An arginine set among largely hydrophobic strand residues marks this site on the target, a type II toxin-antitoxin system PemK/MazF family toxin from Chloroflexota. The binder is a nanobody, numbered sequentially along its chain. All structures are models, and computation rather than measurement decides whether a substitution strengthens, weakens or maintains binding.

Target sequence: MLERGDIVLARFPFTDRTGTKVRPVLILAEVPGPHRDFLVMFISSQLKQALAGINVILDTAHPAFLRTGLKTASVFKVAKVASLSESLIVGPIGQLDDEMFQVLIGRLVHLLQTGQLPTAD

Starting nanobody: EVKLVESGGGLVQPGGSLRLSCAASGSDLSPYFWGWYRQTPGKQRDLVADILGERNIYYGDSVKGRFTISRDNTKNTVYLQMNSLKPEDTAVYYCYGLLNPWDDYWGQGTQVTVSS

Backbone model:
Amino acid sequence: MLERGDIVLARFPFTDRTGTKVRPVLILAEVPGPHRDFLVMFISSQLKQALAGINVILDTAHPAFLRTGLKTASVFKVAKVASLSESLIVGPIGQLDDEMFQVLIGRLVHLLQTGQLPTAD
Amino acid sequence: EVKLVESGGGLVQPGGSLRLSCAASGSDLSPYFWGWYRQTPGKQRDLVADILGERNIYYGDSVKGRFTISRDNTKNTVYLQMNSLKPEDTAVYYCYGLLNPWDDYWGQGTQVTVSS
Repeated sequence: MLERGDIVLARFPFTDRTGTKVRPVLILAEVPGPHRDFLVMFISSQLKQALAGINVILDTAHPAFLRTGLKTASVFKVAKVASLSESLIVGPIGQLDDEMFQVLIGRLVHLLQTGQLPTAD
Repeated sequence: EVKLVESGGGLVQPGGSLRLSCAASGSDLSPYFWGWYRQTPGKQRDLVADILGERNIYYGDSVKGRFTISRDNTKNTVYLQMNSLKPEDTAVYYCYGLLNPWDDYWGQGTQVTVSS
């Protein structure tokens, strides 16, 4: 069963003829309705993306890092949210601790409420 | 230098069976996620089956009930047992593996031909 704060592998639609990529995403919420869709937040291993001012790094020194299943320092891309069908979700690889999850949610909600995205500069 | 090498392809009659293998070399750790894809000329690669860990398995609708994916972590190997083969199963089969969520690898492919 997929729950908020789960880090899962997801299958992305074909972007070229080599087939579907599989990448980690964070489960934000299940979408109410007759179909099982999930709101997800994208994650990247490219740490330079944290310099956008809103994104959050979780590094390997963080006490809850091992439970995430991410294996390397990672950036949660707060403004990169999508709705995915359950059929695109392979399964969980770990969980984000509740404190960090609430930080990410707070930043996303702030963006949605104010329309403002802080800059790293 | 992680490398995935498929084997076990070949020519088989309809109704026959084949077992594909894919071995990972260049790492002491086995990929924790494996996938099998197949491709016919002019088309994109289609997902055939994948496995996350030991028990999280998916099969494409066209192969469900006929194909079985399995893994042997001591050999860094994933298998695809293909039973009740049909001409529509003819394709190049590719192995896909993840050592971690960010490092994915593809094999070079093995041909499977189902023909009378």

In the starting model, the binder's Asp50 forms a salt bridge with target Arg11. CDR1 and CDR2 cover the target's Leu9, Val90 and Ile93, while CDR3 reaches Pro24 and its surroundings. Each variant is built on the running best and compared with it.

## Variant 1: position 52

With p.Leu52Met in CDR2, predicted binding is stronger. Leucine lies against target Val90, Gly91 and Ile93; methionine keeps the first two and reaches Leu9 in place of Ile93. Its flexible, unbranched chain probably fits this hydrophobic surface better. Met52 is carried forward.

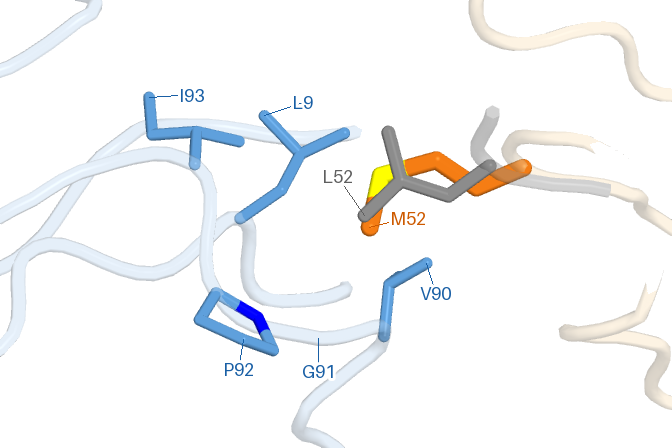
The p.Leu52Met site, with the old side chain gray, the new one orange and target residues, including Leu9, Val90 and Ile93, blue. Only one of the repeated predictions is pictured each time, with dashes for its possible hydrogen bonds; the text follows the consensus of the predictions, so the two can differ.

## Variant 2: position 96

The CDR3 substitution p.Tyr96Asn is predicted to bind far more weakly. Tyrosine rests on target Lys21 and hydrogen-bonds to its backbone, whereas asparagine, apparently too short, holds no lasting contact. The binder's Trp106 also loses target Gly19 and Lys21, suggesting that the tyrosine helps position this target loop.

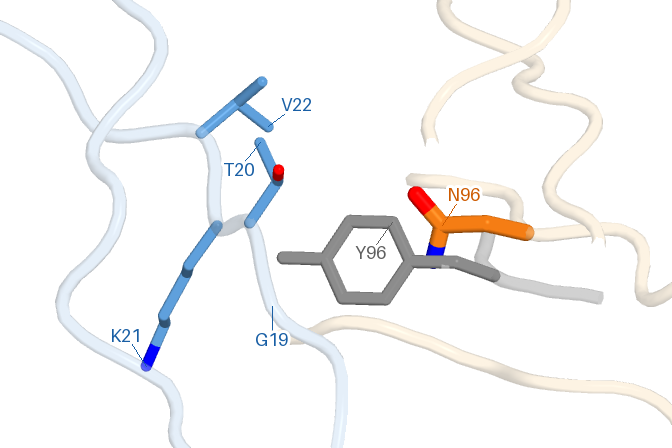
Position 96 in p.Tyr96Asn, beside target Gly19 to Val22.

## Variant 3: position 96

Predicted affinity falls sharply with p.Tyr96Pro, and no reliable binding arrangement emerges. Proline cannot supply tyrosine's hydrogen bond to target Lys21, and it may also distort the binder's backbone at the base of CDR3.

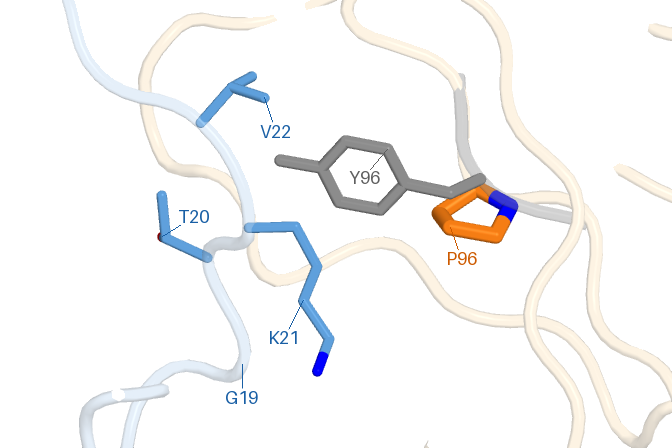
The p.Tyr96Pro variant overlaid on the earlier pose, near target Lys21 and Val22.

## Variant 4: position 104

The p.Asp104Asn variant ranks about level with the running best. This CDR3 aspartate pairs with target Arg23 in the starting model, but here only grazes Gly19, Thr20 and Lys21. Asparagine grazes the first two, so the charge appears to contribute little. Asp104 stays.

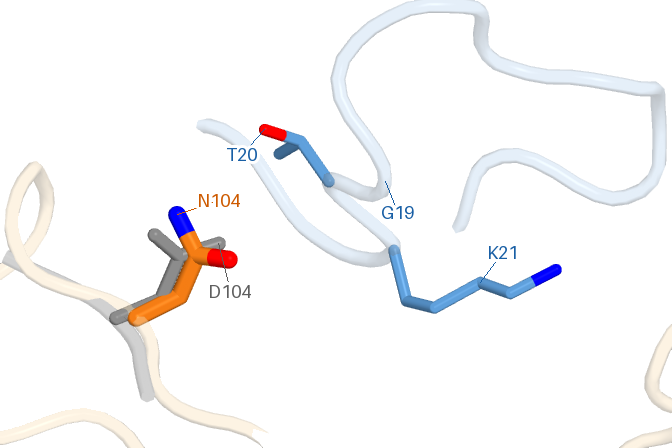
The p.Asp104Asn substitution next to target Gly19, Thr20 and Lys21.

## Variant 5: position 102

Predicted binding is weaker with p.Trp102Leu in CDR3. Tryptophan fills a pocket lined by target Pro24, Ile43, Ser44, Ser45, Leu70 and Thr72, and hydrogen-bonds to the Leu70 backbone. Leucine retains only the first four contacts and loses the bond. A smaller, non-aromatic side chain probably fills the space less well.

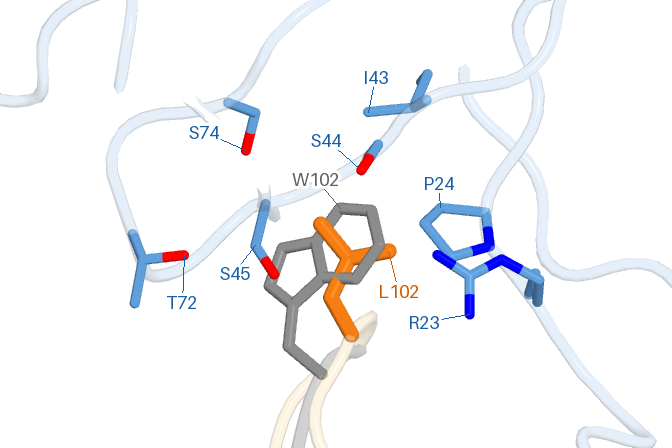
The p.Trp102Leu site among target Pro24, Ile43, Ser44, Ser45 and Thr72.

## Variant 6: positions 58 and 100

The pair p.Tyr58Val + p.Asn100His ranks far lower and cannot be placed on the target with confidence. In the running best, CDR2 Tyr58 lies against target Arg11, and CDR3 Asn100 against Lys71. Losing an aromatic ring beside the arginine could be costly, but the two effects cannot be separated.

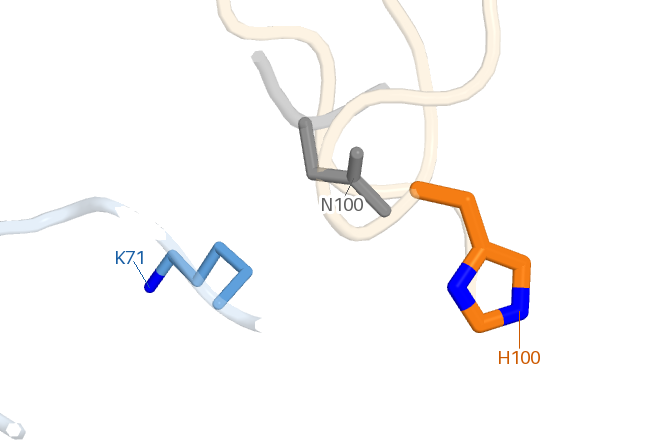
The p.Asn100His substitution near target Lys71, with the variant overlaid on the earlier pose.

## Variant 7: position 56

With p.Asn56Tyr in CDR2, predicted affinity rises. Asparagine only brushes target Val90 and Gly91, whereas tyrosine settles against both and extends to Pro92. Glycine leaves the strand's backbone accessible and proline offers a nonpolar ring, a combination that plausibly suits a flat aromatic side chain. Tyr56 joins Met52 in the running best.

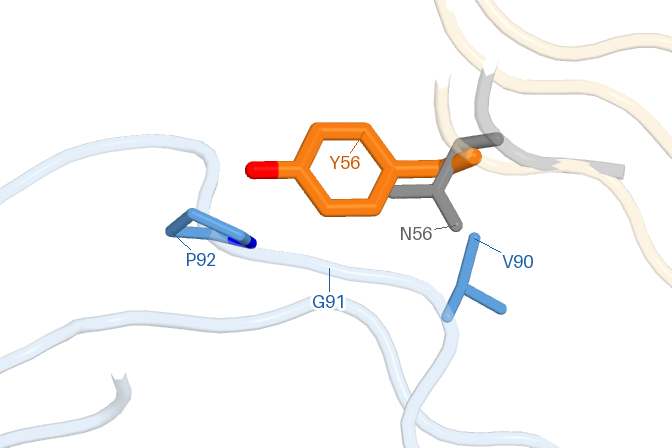
The p.Asn56Tyr substitution over target Val90, Gly91 and Pro92.

## Variant 8: position 33

The CDR1 variant p.Phe33Tyr is predicted to bind more weakly. Both rings contact target Leu9, Val22 and Val90, so the added hydroxyl may be poorly accommodated among these nonpolar residues. The binder's Tyr37 and Tyr96 also lose target Lys21, and a regained salt bridge from Asp104 to target Arg23 does not compensate.

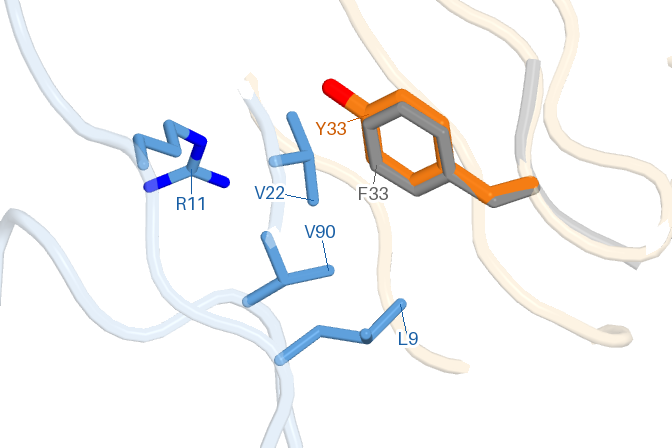
Position 33 in p.Phe33Tyr, with target Leu9, Arg11, Val22 and Val90.

## Variant 9: position 102

Predicted binding is essentially unchanged by p.Trp102Phe. Phenylalanine occupies the same target pocket, touching Pro24, Ile43, Ser44, Ser45, Leu70 and Thr72, but cannot hydrogen-bond to Leu70. Set beside the leucine result, this suggests that aromatic bulk matters more than the bond. The running best keeps Trp102.

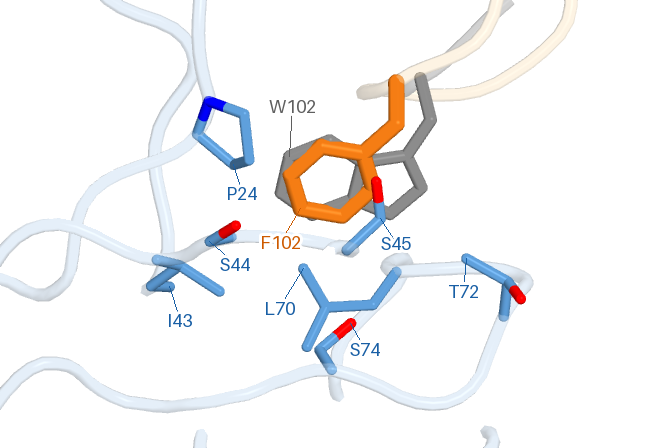
The p.Trp102Phe site, surrounded by target Pro24, Ile43, Ser45, Leu70 and Thr72.

## Variant 10: position 52

With p.Met52Ile, predicted affinity falls steeply and the model finds no dependable pose. Methionine spans target Leu9, Val90, Gly91 and Ile93 in the running best. Isoleucine is also hydrophobic, but it is shorter and branches next to the backbone, so shape is the likely problem.

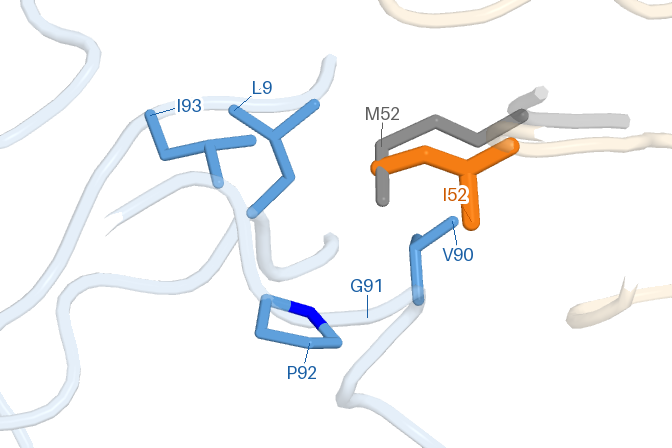
The p.Met52Ile substitution near target Leu9, Val90, Gly91 and Ile93.

## Variant 11: positions 50 and 58

Predicted binding is far weaker for p.Asp50Tyr + p.Tyr58Gln, whose placement on the target is uncertain. The pair replaces both CDR2 partners of target Arg11, the salt-bridging carboxylate and the adjacent ring. The arginine probably needs at least one of them, although neither substitution is tested alone.

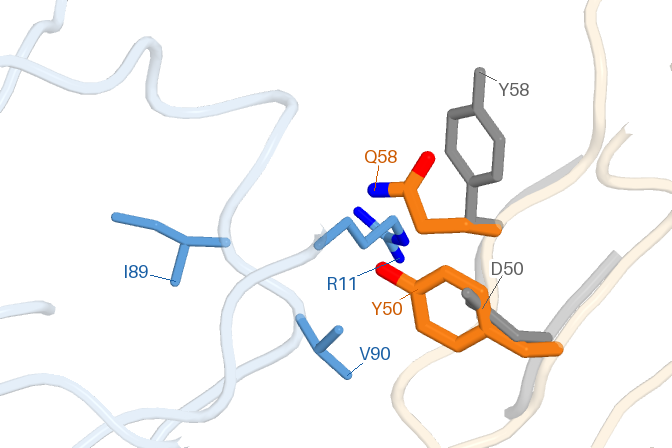
The p.Asp50Tyr + p.Tyr58Gln variant overlaid on the earlier pose, beside target Arg11, Ile89 and Val90.

## Variant 12: position 96

The p.Tyr96Glu variant ranks far below the running best. Tyrosine contacts target Lys21 and Val22, whereas glutamate only skims Val22 and forms no salt bridge with the lysine. The binder's Tyr37 and Trp106 lose Lys21 too. Opposite charge seems a poor replacement for the ring and its hydrogen bond to the target backbone.

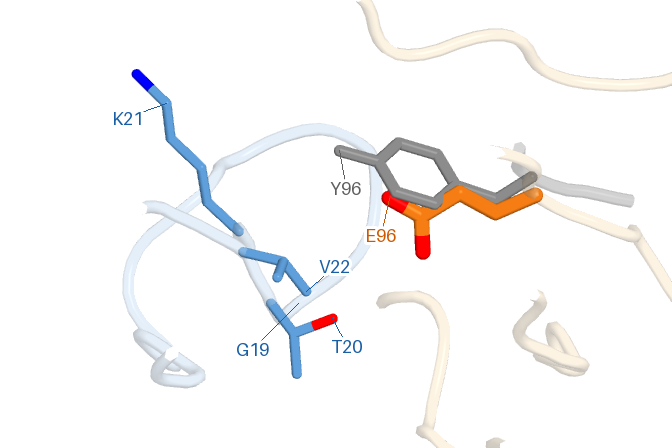
Position 96 in p.Tyr96Glu, alongside target Gly19 to Val22.

## Variant 13: positions 32 and 56

Predicted affinity falls with p.Tyr32Glu + p.Tyr56Ile. CDR1 Tyr32 has only a light touch on target Leu9 and Ile93, and glutamate keeps no stable contact. Ile56 holds target Val90 but gives up Gly91 and Pro92. Either a charge near hydrophobic residues or reduced strand coverage could be responsible.

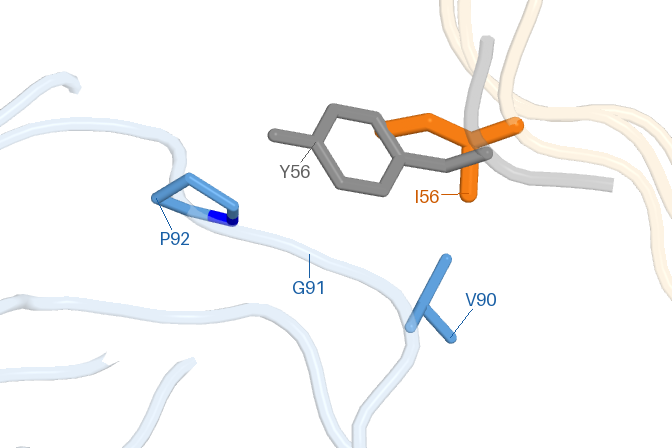
The p.Tyr56Ile substitution at target Val90, Gly91 and Pro92.

## Variant 14: positions 32 and 102

The combination p.Tyr32Leu + p.Trp102Phe is predicted to bind more tightly. Leu32 sits against target Leu9, which tyrosine only grazes. Phe102 retains target Pro24, Ile43, Ser44 and Ser45, without the Thr72 contact or the Leu70 hydrogen bond. Because p.Trp102Phe alone is neutral on the same background, the gain probably comes from Leu32, though the two may cooperate. Both are carried forward.

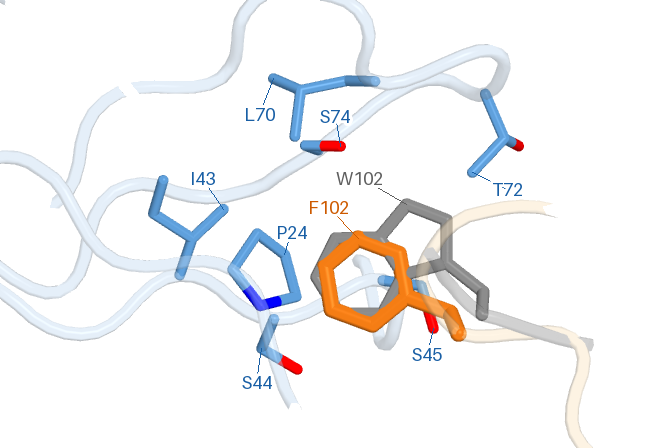
The p.Trp102Phe substitution in this variant, with target Pro24, Ile43, Ser44 and Ser45.

## Variant 15: position 96

The p.Tyr96Leu variant ranks lower. Leucine loses tyrosine's packing and hydrogen bond at target Lys21 and scarcely reaches Val22, while the binder's Trp106 loses its bond to target Gly19. Hydrophobicity alone appears insufficient here.

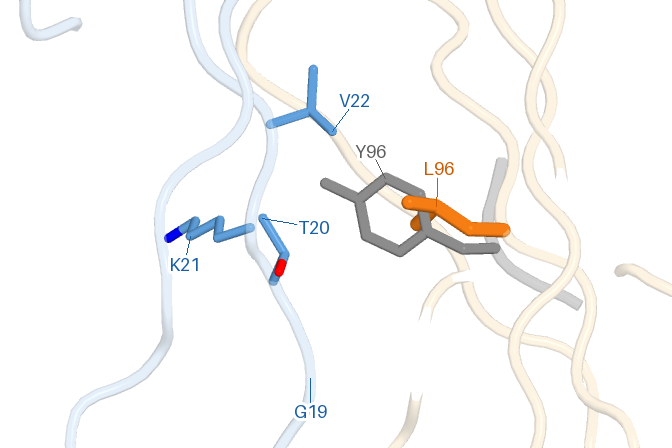
Position 96 in p.Tyr96Leu, facing target Lys21 and Val22.

## Variant 16: position 101

With p.Pro101Ser in CDR3, predicted binding is much weaker. Proline nestles against target Pro24 and Leu70; serine leaves both, instead contacting Lys71 and hydrogen-bonding to its backbone. The binder's Tyr37 and Tyr96 also lose target Lys21. The new bond apparently cannot make up for proline's nonpolar packing and, perhaps, its stiffening of the loop.

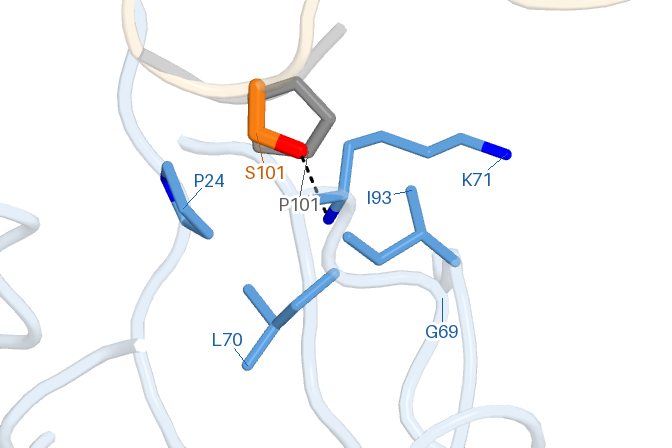
The p.Pro101Ser site, with target Pro24, Leu70 and Lys71.

## Variant 17: positions 56 and 58

Predicted affinity drops far with p.Tyr56Arg + p.Tyr58Arg. Arg56 keeps target Gly91 and Pro92 but loses Val90. Arg58 hydrogen-bonds to the backbone of target Ser87, yet places a positive charge close to Arg11, where tyrosine previously rests. Repulsion is a plausible cause, but it is not isolated from the loss of the two rings.

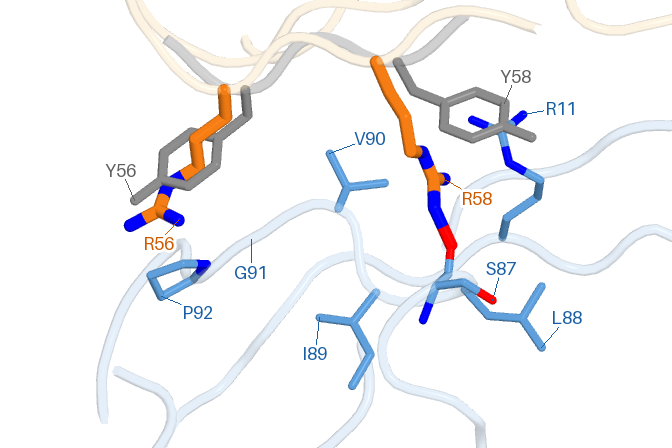
The p.Tyr56Arg + p.Tyr58Arg pair near target Arg11, Ser87 and Val90 to Pro92.

## Variant 18: positions 56 and 101

The p.Tyr56His + p.Pro101Glu variant is predicted to bind more weakly. His56 touches target Gly91 and hydrogen-bonds to the Val90 backbone, but no longer covers Pro92. Glu101 keeps target Pro24 and Leu70 and adds a hydrogen bond to the Lys71 backbone. Elsewhere, the binder's Tyr96 and Trp106 lose their bonds to target Lys21 and Gly19. The decline cannot be assigned to either substitution alone.

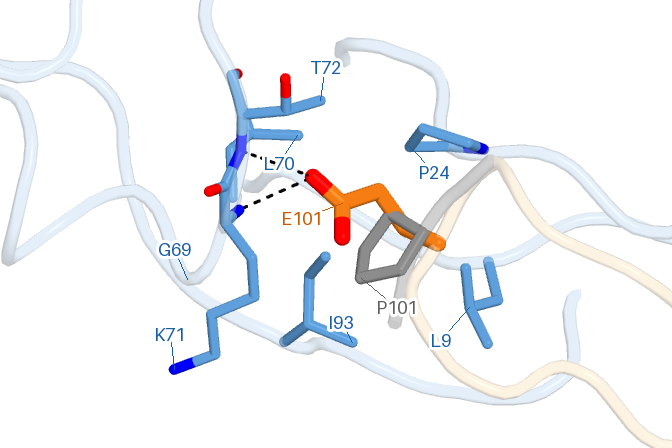
The p.Pro101Glu substitution among target Pro24, Leu70 and Lys71.

## Variant 19: position 52

Predicted binding is weaker with p.Met52Phe. Phenylalanine keeps methionine's contacts with target Leu9, Val90, Gly91 and Ile93, and adds Pro92. However, the binder's Leu32 and Phe33 both lose Leu9, suggesting that the rigid ring crowds its neighbours.

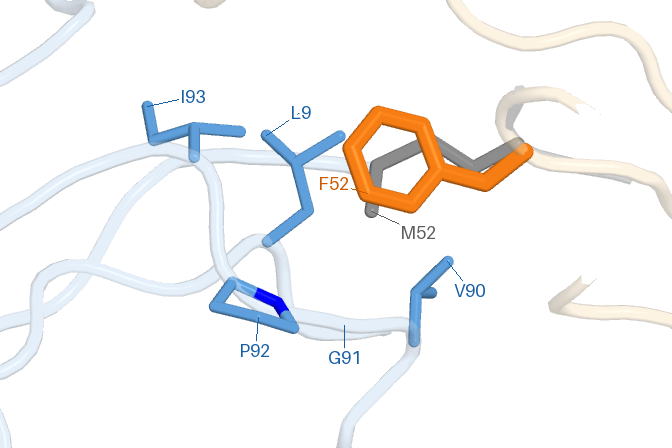
The p.Met52Phe site, with target Leu9 and Val90 to Ile93.

## What the target favors

The best design overall is variant 14, which carries p.Tyr32Leu + p.Leu52Met + p.Asn56Tyr + p.Trp102Phe. It ranks far higher than the starting nanobody, and its interface is modelled with confidence.

Final sequence: EVKLVESGGGLVQPGGSLRLSCAASGSDLSPLFWGWYRQTPGKQRDLVADIMGERYIYYGDSVKGRFTISRDNTKNTVYLQMNSLKPEDTAVYYCYGLLNPFDDYWGQGTQVTVSS

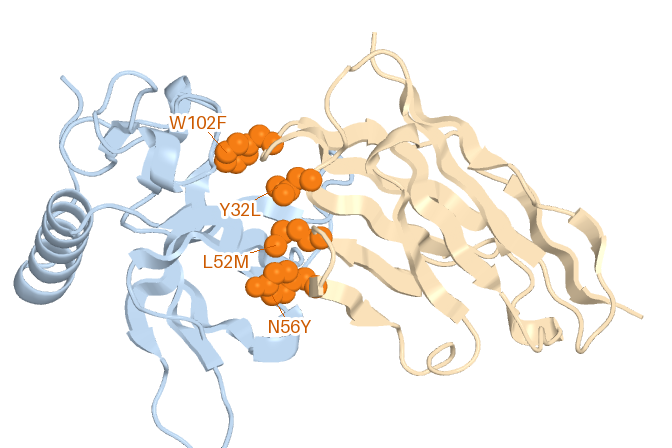
The final complex, with the target pale blue, the binder pale orange and side chains that differ from the start as orange spheres.

The predictions favor closely fitted nonpolar side chains over the target's Leu9, Val22 and Val90: leucine at binder position 32, phenylalanine at 33 and flexible methionine at 52, with the unvaried Leu98 also touching Leu9 and Val22. They favor tyrosine at 56 across target Val90 to Pro92. Target Arg11 appears best served by the binder's Asp50 and Tyr58, although that evidence comes only from paired substitutions.

In CDR3, the predictions favor tyrosine at 96, which combines packing and a backbone hydrogen bond at target Lys21, flanked by framework Tyr37 and Trp106. They also favor proline at 101 against target Pro24 and Leu70, and either phenylalanine or tryptophan at 102 in the pocket around target Ile43. The charge at binder position 104 seems dispensable.

The models argue against replacing Tyr96, adding a hydroxyl at 33, placing isoleucine or phenylalanine at 52 and, less certainly, bringing positive charge near target Arg11. An extra contact or hydrogen bond tends not to raise predicted affinity when it comes at the expense of existing packing.